The surface this nanobody covers on its target, a bacterial plasmid stabilization protein, is a hydrophobic patch formed by helices and neighbouring strands, with charged and polar side chains around its rim.

Target sequence: MKRNLVPSSNFIRLLKRINKKHPELENTILKILEILSHNPFDSRLKTHKLKAKFEGCYSCVVGYDLRILIKFIDKFDNETKSKSEDILLLTIGKHDEVY

Starting binder: EVQLVESGGGVVQPGGSLRLSCAASGFTFSNDPMYWYRQAAGIERELIASIWGDDITLYVKSVKGRFTISRDNSENTMYLQMNSLRAEDTGLYYCAKDPSPSSSSSSRGGTANEYWGQGTLVTVSS

Every structure and every effect on binding described here is computed, not measured. Numbering runs sequentially along each chain rather than by an antibody scheme, and residues are the binder's unless marked as the target's.

At the start, CDR2 lays Trp52, Ile56 and Leu58 across the patch, while Asp55 pairs with target Lys16. Framework residues meet the helix bearing target Glu26 and Leu30, and CDR1 and CDR3 reach the target's N-terminal stretch. Each step edits the running best, initially this design.

## Step 1: CDR2 and CDR3

What does Ser50Asp + Gly110Ile do?

Result: The variant is predicted to bind far worse and is dropped. Ser50 grazes target Leu30 beforehand, and Gly110 has no lasting contact; afterwards the binder cannot be placed reliably. A charge beside the hydrophobic patch may be costly, but so may losing a flexible glycine.

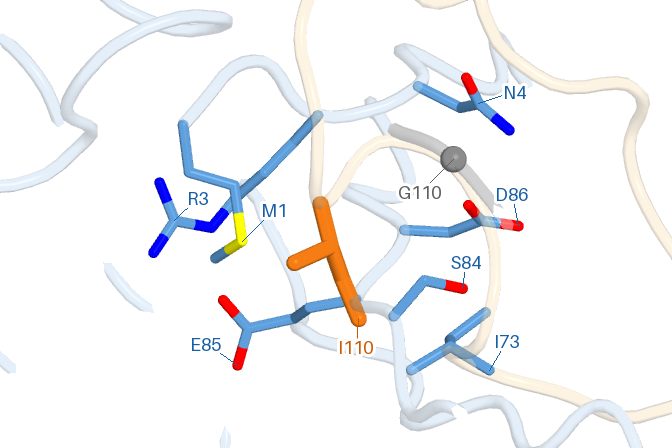
Gly110Ile laid onto the earlier pose near target Arg3, Asn4 and Glu85, with the old residue gray, the new orange and the target's blue. The close-ups each come from a single predicted structure, whose polar contacts are dashed; some don't hold up in repeat predictions, and the text doesn't count them.

## Step 2: Both ends of CDR3

How does Asp98Asn + Ala112Ser fare?

Result: It is predicted to bind better and becomes the running best. Asn98 keeps the hydrogen bond to the backbone of target Leu5 and adds one to target Asn4, which Asp98 only rests against. Ser112 loses alanine's faint touch on that asparagine. The amide, both donor and acceptor, plausibly helps, though neither edit is tested alone.

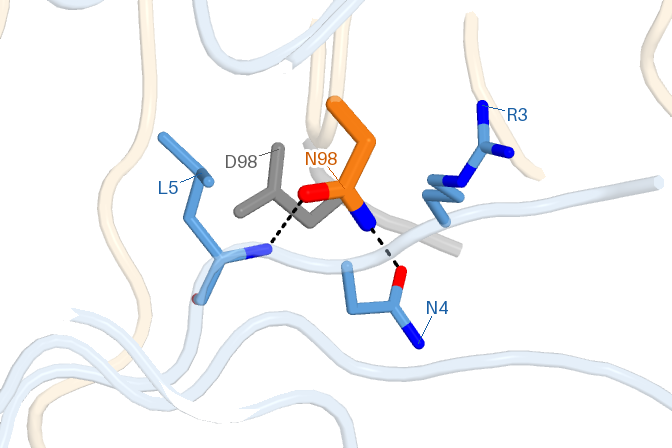
Asp98Asn beside target Arg3, Asn4 and Leu5, with the old binder laid onto the new pose.

## Step 3: A CDR3 glycine

What follows from Gly109Ser?

Result: Predicted binding is about the same, so Gly109 stays. The glycine has no regular partner, and serine only brushes target Asp77, apparently too lightly to matter.

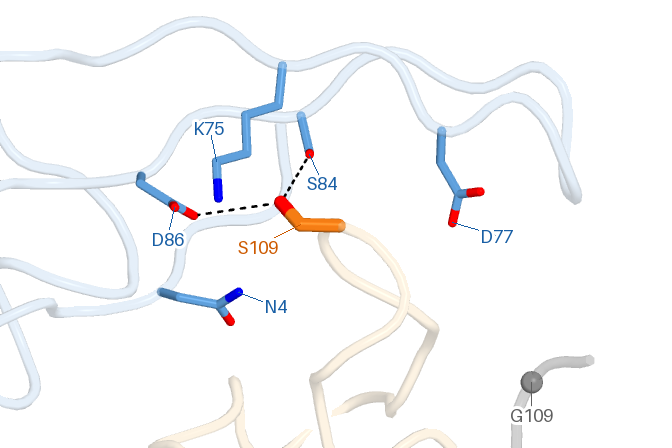
Gly109Ser near target Lys75, Asp77 and Ser84, with the old binder laid onto the new pose.

## Step 4: Neighbours in CDR2

What happens with Leu58Ile + Tyr59Asn?

Result: This pair is predicted to bind much more weakly and is discarded. In the running best, Leu58 lies against target Glu26 and Leu30, and the Tyr59 backbone hydrogen-bonds to that glutamate. The variant has no dependable pose. Isoleucine branches nearer the backbone and may fit poorly, but either edit could be responsible.

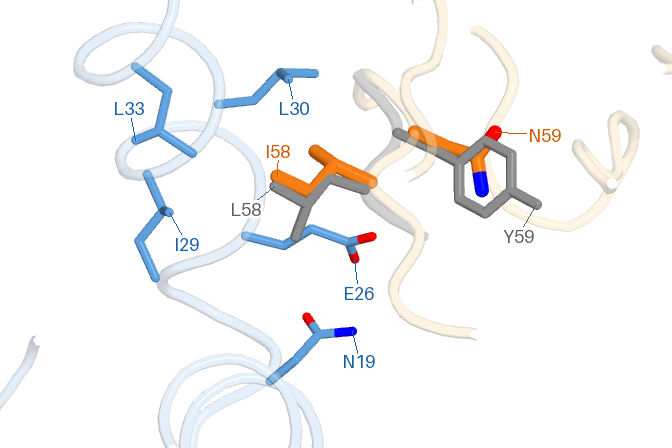
Leu58Ile + Tyr59Asn laid onto the earlier pose, near target Glu26, Ile29 and Leu30.

## Step 5: One carbon fewer

How does Ile56Val in CDR2 compare?

Result: The design is predicted to bind more tightly, and Val56 is carried forward. Ile56 contacts target Leu15 and Lys16 in the running best; valine keeps both and reaches target Ile12, as does Asn31. The smaller hydrophobic side chain may let the binder settle closer to this helix.

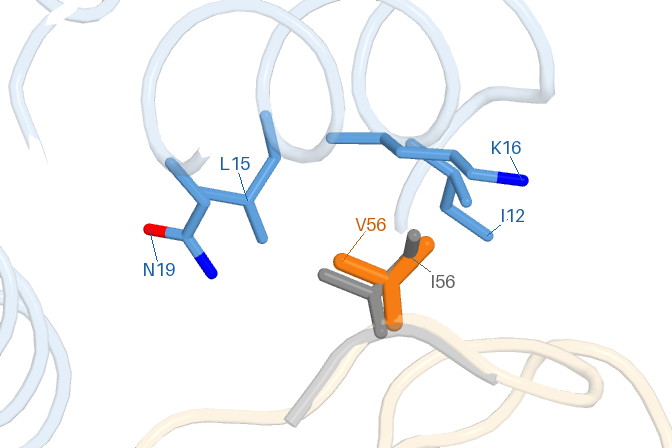
Ile56Val with target Ile12, Leu15, Lys16 and Asn19.

## Step 6: A ring at position 50

What does Ser50Tyr do in CDR2?

Result: It is predicted to bind far worse, so Ser50 remains. Serine's light contact with target Leu30 gives way to a complex with no trustworthy arrangement. There is probably too little room for a ring.

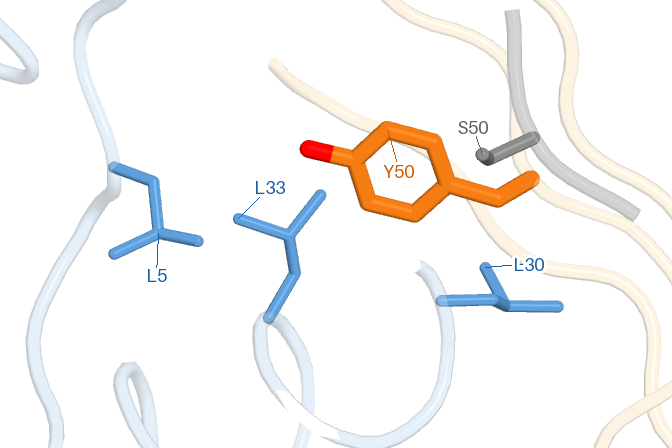
Ser50Tyr with target Leu5, Leu30 and Leu33.

## Step 7: An acid in CDR3

What comes of Thr111Glu?

Result: The variant is predicted to bind about as well and is not adopted. The pose shifts, but neither side chain holds a contact with the target, suggesting that the new charge faces solvent.

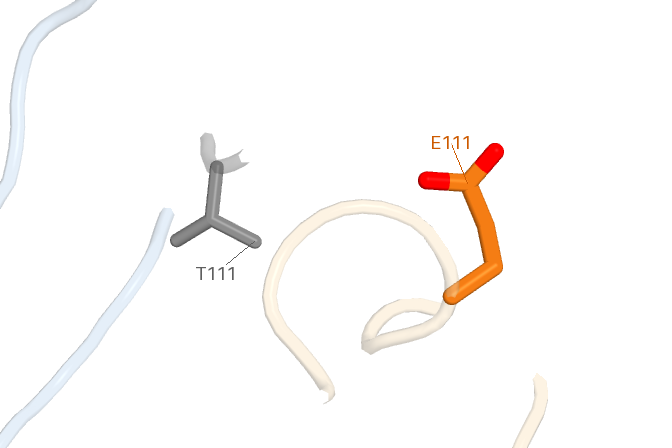
Thr111Glu, with the old binder laid onto the new pose and no target residue near enough to draw.

## Step 8: Two CDR3 serines

How does Ser100Thr + Ser105Glu fare?

Result: Predicted binding hardly changes, and both serines stay. Neither serine engages the target; Thr100 just reaches target Glu34, and Glu105 finds no partner. Asn31 leaves target Ile12, so that contact seems dispensable.

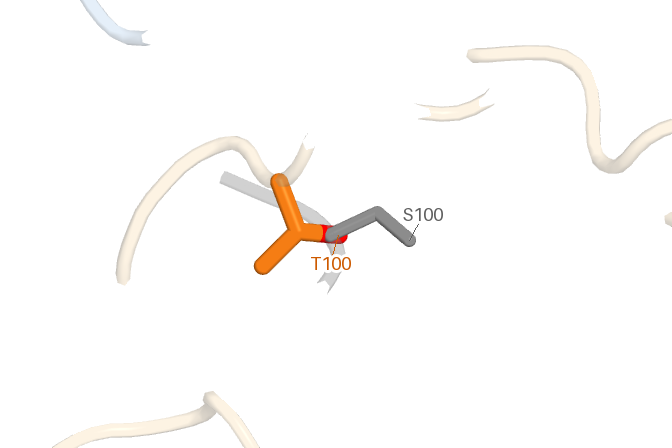
Ser100Thr, with no target residue close enough to show.

## Step 9: Positions 56 and 98

What is the effect of Val56Ile + Asn98Arg?

Result: The pair is predicted to bind worse and is set aside. Ile56 lacks valine's contact with target Ile12. Arg98 still leans on target Asn4 but loses the hydrogen bond and brings a positive charge near target Lys2. The pose shifts, parting Asn31 from target Ile12 and Leu58 from target Leu15. Repulsion and the reversal of step 5 may both contribute.

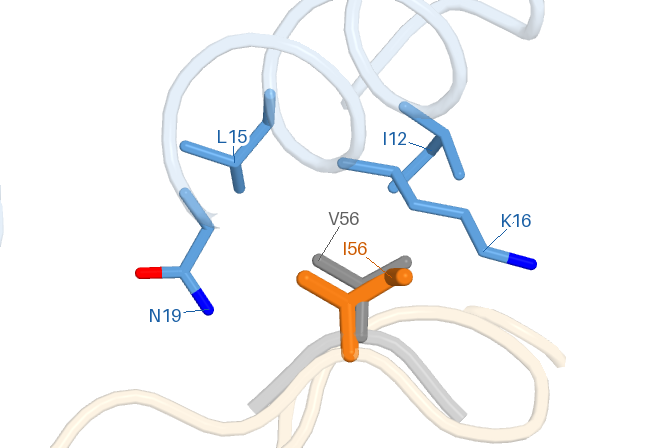
Val56Ile with target Ile12, Leu15, Lys16 and Asn19.

## Step 10: Two isoleucines

What happens with Val56Ile + Asn113Ile?

Result: It is predicted to bind far more weakly, leaving the running best unchanged. Position 56 keeps its partners, and position 113 in CDR3 has none either way. The binder moves, however: Tyr37 gains a hydrogen bond to target Glu34, while Asn31, Leu58 and Pro99 lose target Ile12, Leu15 and Ser37, respectively. Contacts at the edited positions do not explain so large a loss.

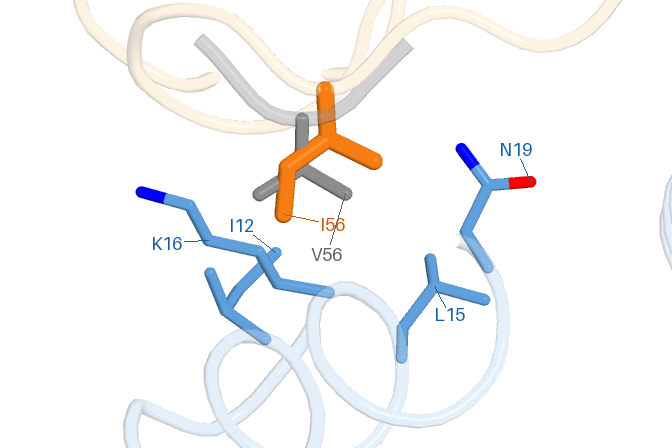
Val56Ile beside target Ile12, Leu15 and Lys16.

## Step 11: Early CDR3

What does Asn98Tyr + Pro101Ser do?

Result: This design is predicted to bind better, and both edits are kept. Tyr98 gives up asparagine's bond to target Asn4 and lies against target Lys2, whose long aliphatic stem can suit a ring. Unlike proline, Ser101 skims target Ser84 and Asp86. In the shifted pose, Asp32 hydrogen-bonds to target Asn4 and Pro33 meets target Leu5, while Pro99 leaves target Ser37. The credit belongs to the pair.

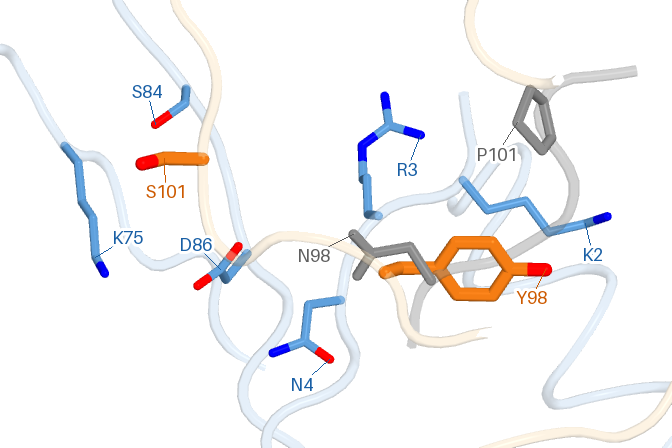
Asn98Tyr + Pro101Ser with target Lys2, Asn4, Ser84 and Asp86.

## Step 12: Two starting residues

How does Val56Ile + Ser112Ala compare?

Result: The variant is predicted to bind much worse and is dropped. Position 56 loses target Ile12, Ala112 makes a glancing contact with target Lys2 that serine lacks, and Asp32 no longer bonds to target Asn4. The lost contacts may account for the decline, but each edit's share is unknown.

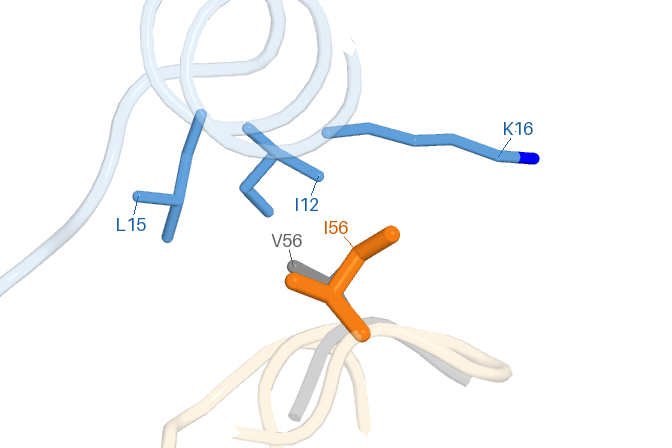
Val56Ile near target Ile12, Leu15 and Lys16.

## Step 13: Positions 33 and 112

What follows from Pro33Met + Ser112Tyr?

Result: Binding is predicted to be far weaker, and neither edit is kept. In CDR1, Met33 retains proline's contact with target Leu5 and adds target Pro7, while position 112 stays unengaged. The pose shifts and Trp52 loses target Leu5. An added contact at the edge may come at the expense of central packing, though Tyr112 could also contribute.

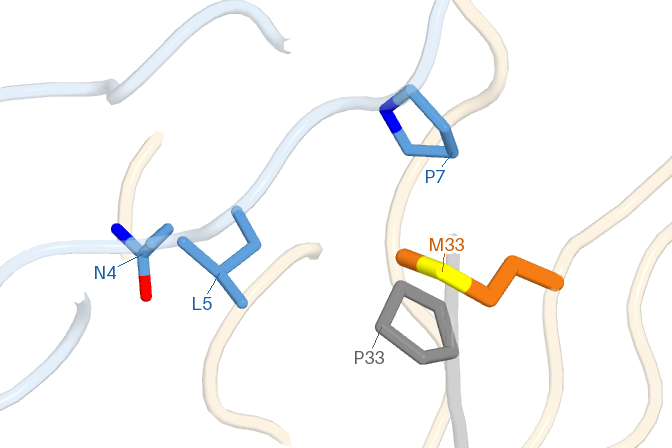
Pro33Met with target Asn4, Leu5 and Pro7.

## Step 14: Positions 50 and 115

What comes of Ser50Trp + Tyr115Gly?

Result: It is predicted to bind far worse and is discarded. Ser50 lightly touches target Leu30 and Tyr115 in CDR3 has no stable contact, yet the variant yields no credible pose. Crowding at position 50 would agree with step 6, although glycine might also loosen the base of CDR3.

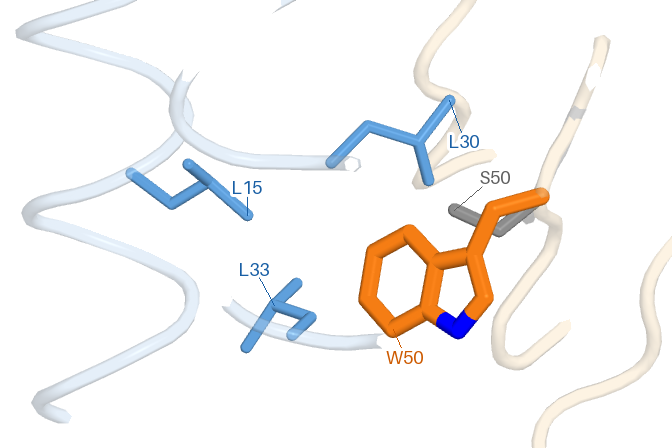
Ser50Trp with target Leu15, Leu30 and Leu33.

## Step 15: Two aromatic side chains

How does Asp32Trp + Ser112Phe fare?

Result: The pair is predicted to bind much more weakly, so the running best stands. In CDR1, Trp32 trades the hydrogen bond to target Asn4 for packing against target Val6, and position 112 still has no partner. Pro33 loses target Leu5 as Pro99 regains target Ser37. The new packing may be a poor substitute, but the edits' effects cannot be separated.

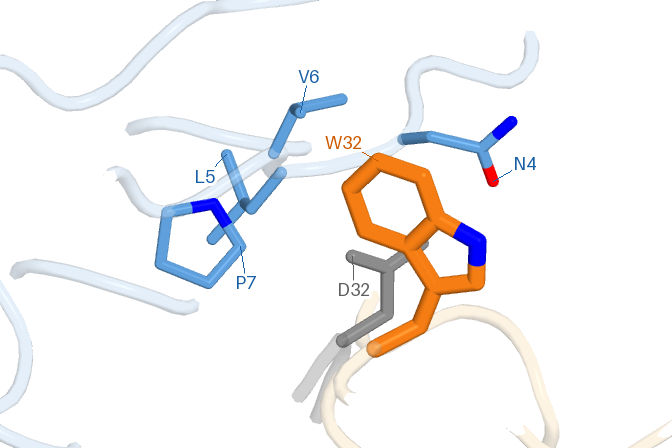
Asp32Trp with target Asn4, Leu5, Val6 and Pro7.

## Step 16: A lysine in CDR2

What is the effect of Tyr59Lys?

Result: The variant is predicted to bind about equally well, and Tyr59 stays. Lysine preserves the backbone hydrogen bond to target Glu26 and adds a salt bridge to it. As the pose shifts, Lys64 bonds to the backbone of target Pro23 and Pro99 meets target Ser37. The salt bridge may merely repay the cost of shedding water from its charges.

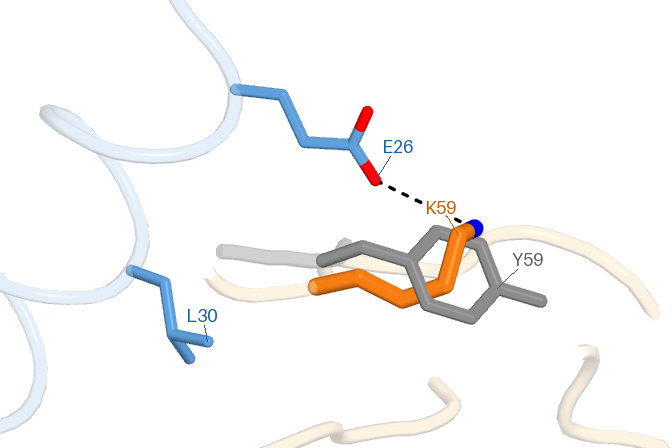
Tyr59Lys with target Glu26 and Leu30.

## Step 17: Positions 58 and 102

What happens with Leu58Pro + Ser102Asn?

Result: It is predicted to bind far worse and is not kept. Leu58 nestles among target Leu15, Glu26, Ile29 and Leu30, whereas Ser102 in CDR3 only brushes target Lys83 and Ser84. The variant cannot be positioned with confidence. Proline, shorter and restrictive to the backbone, is the likelier cause, though it is not tested alone.

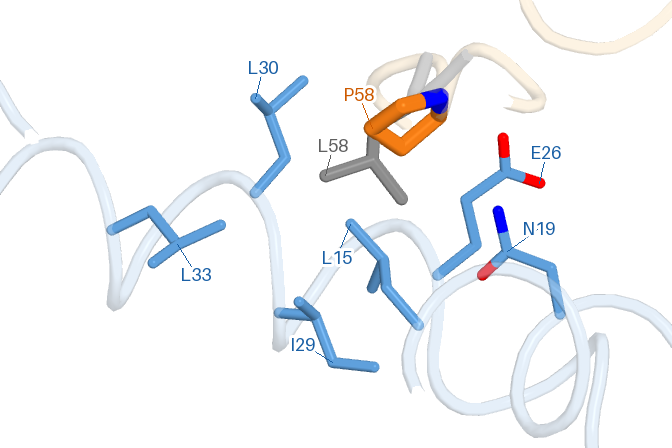
Leu58Pro laid onto the earlier pose, near target Leu15, Glu26, Ile29 and Leu30.

## Step 18: A different ring in CDR2

What does Trp52His do?

Result: This edit is predicted to weaken binding greatly, so Trp52 remains. Tryptophan spans target Leu5, Pro7, Phe11, Leu15, Leu33 and Leu89; with histidine, no reliable pose emerges. The smaller, more polar ring probably cannot fill this hydrophobic hollow.

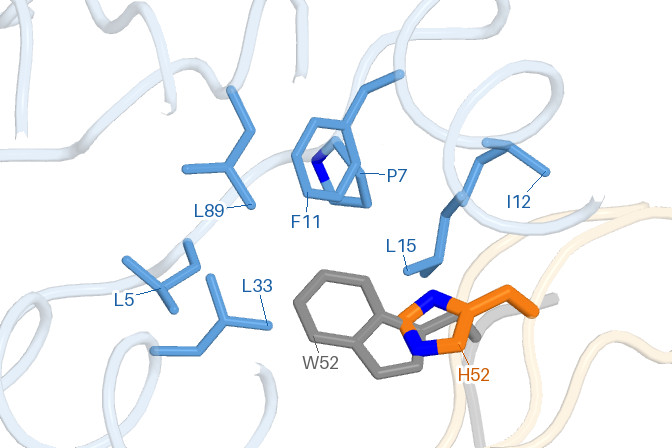
Trp52His with target Leu5, Pro7, Phe11, Leu15, Leu33 and Leu89.

## The overall best

The best design comes from step 11 and carries Ile56Val + Asp98Tyr + Pro101Ser + Ala112Ser. It is predicted to bind far better than the start, with a confidently modelled interface.

Final binder: EVQLVESGGGVVQPGGSLRLSCAASGFTFSNDPMYWYRQAAGIERELIASIWGDDVTLYVKSVKGRFTISRDNSENTMYLQMNSLRAEDTGLYYCAKYPSSSSSSSSRGGTSNEYWGQGTLVTVSS

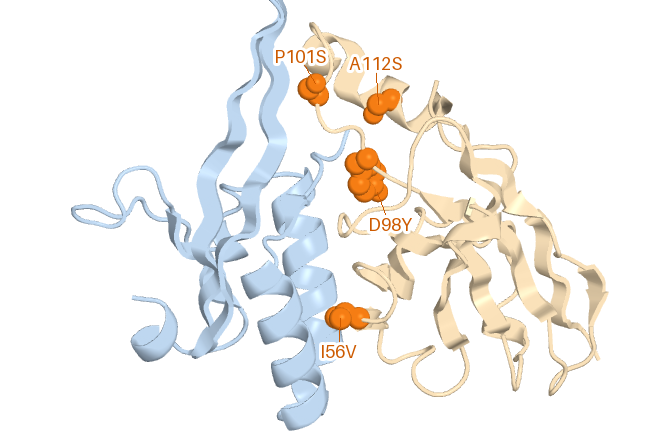
The final complex, with the target pale blue, the binder pale orange and side chains that differ from the start as orange spheres.

## What this target wants

The predictions favor a hydrophobic CDR2 core: a large aromatic Trp52 in the hollow, Leu58 between the helices, and valine rather than isoleucine at 56. Around it, the best design keeps salt bridges from Asp55 to target Lys16 and from Lys64 to target Glu26, with Leu47 against target Leu30 and Glu34. Backbone hydrogen bonds link Thr57, Tyr59 and Lys61 to target Asn19, Glu26 and Asn27, respectively, and position 59 also accepts lysine.

Along the target's N-terminal stretch, the favored combination has an aromatic Tyr98 on target Lys2, a polar Asp32 bonded to target Asn4 and a compact Pro33 on target Leu5, accompanied by Ser101 and Ser112. The evidence for these comes only from paired edits.

The predictions argue against histidine at 52 and bulk at 50. Less directly, they disfavor an acid at 50, replacing Leu58, arginine at 98, and large side chains at 32, 33 or 112. Polar edits at the loosely engaged CDR3 positions 100, 105, 109 and 111 leave predicted binding much as it is.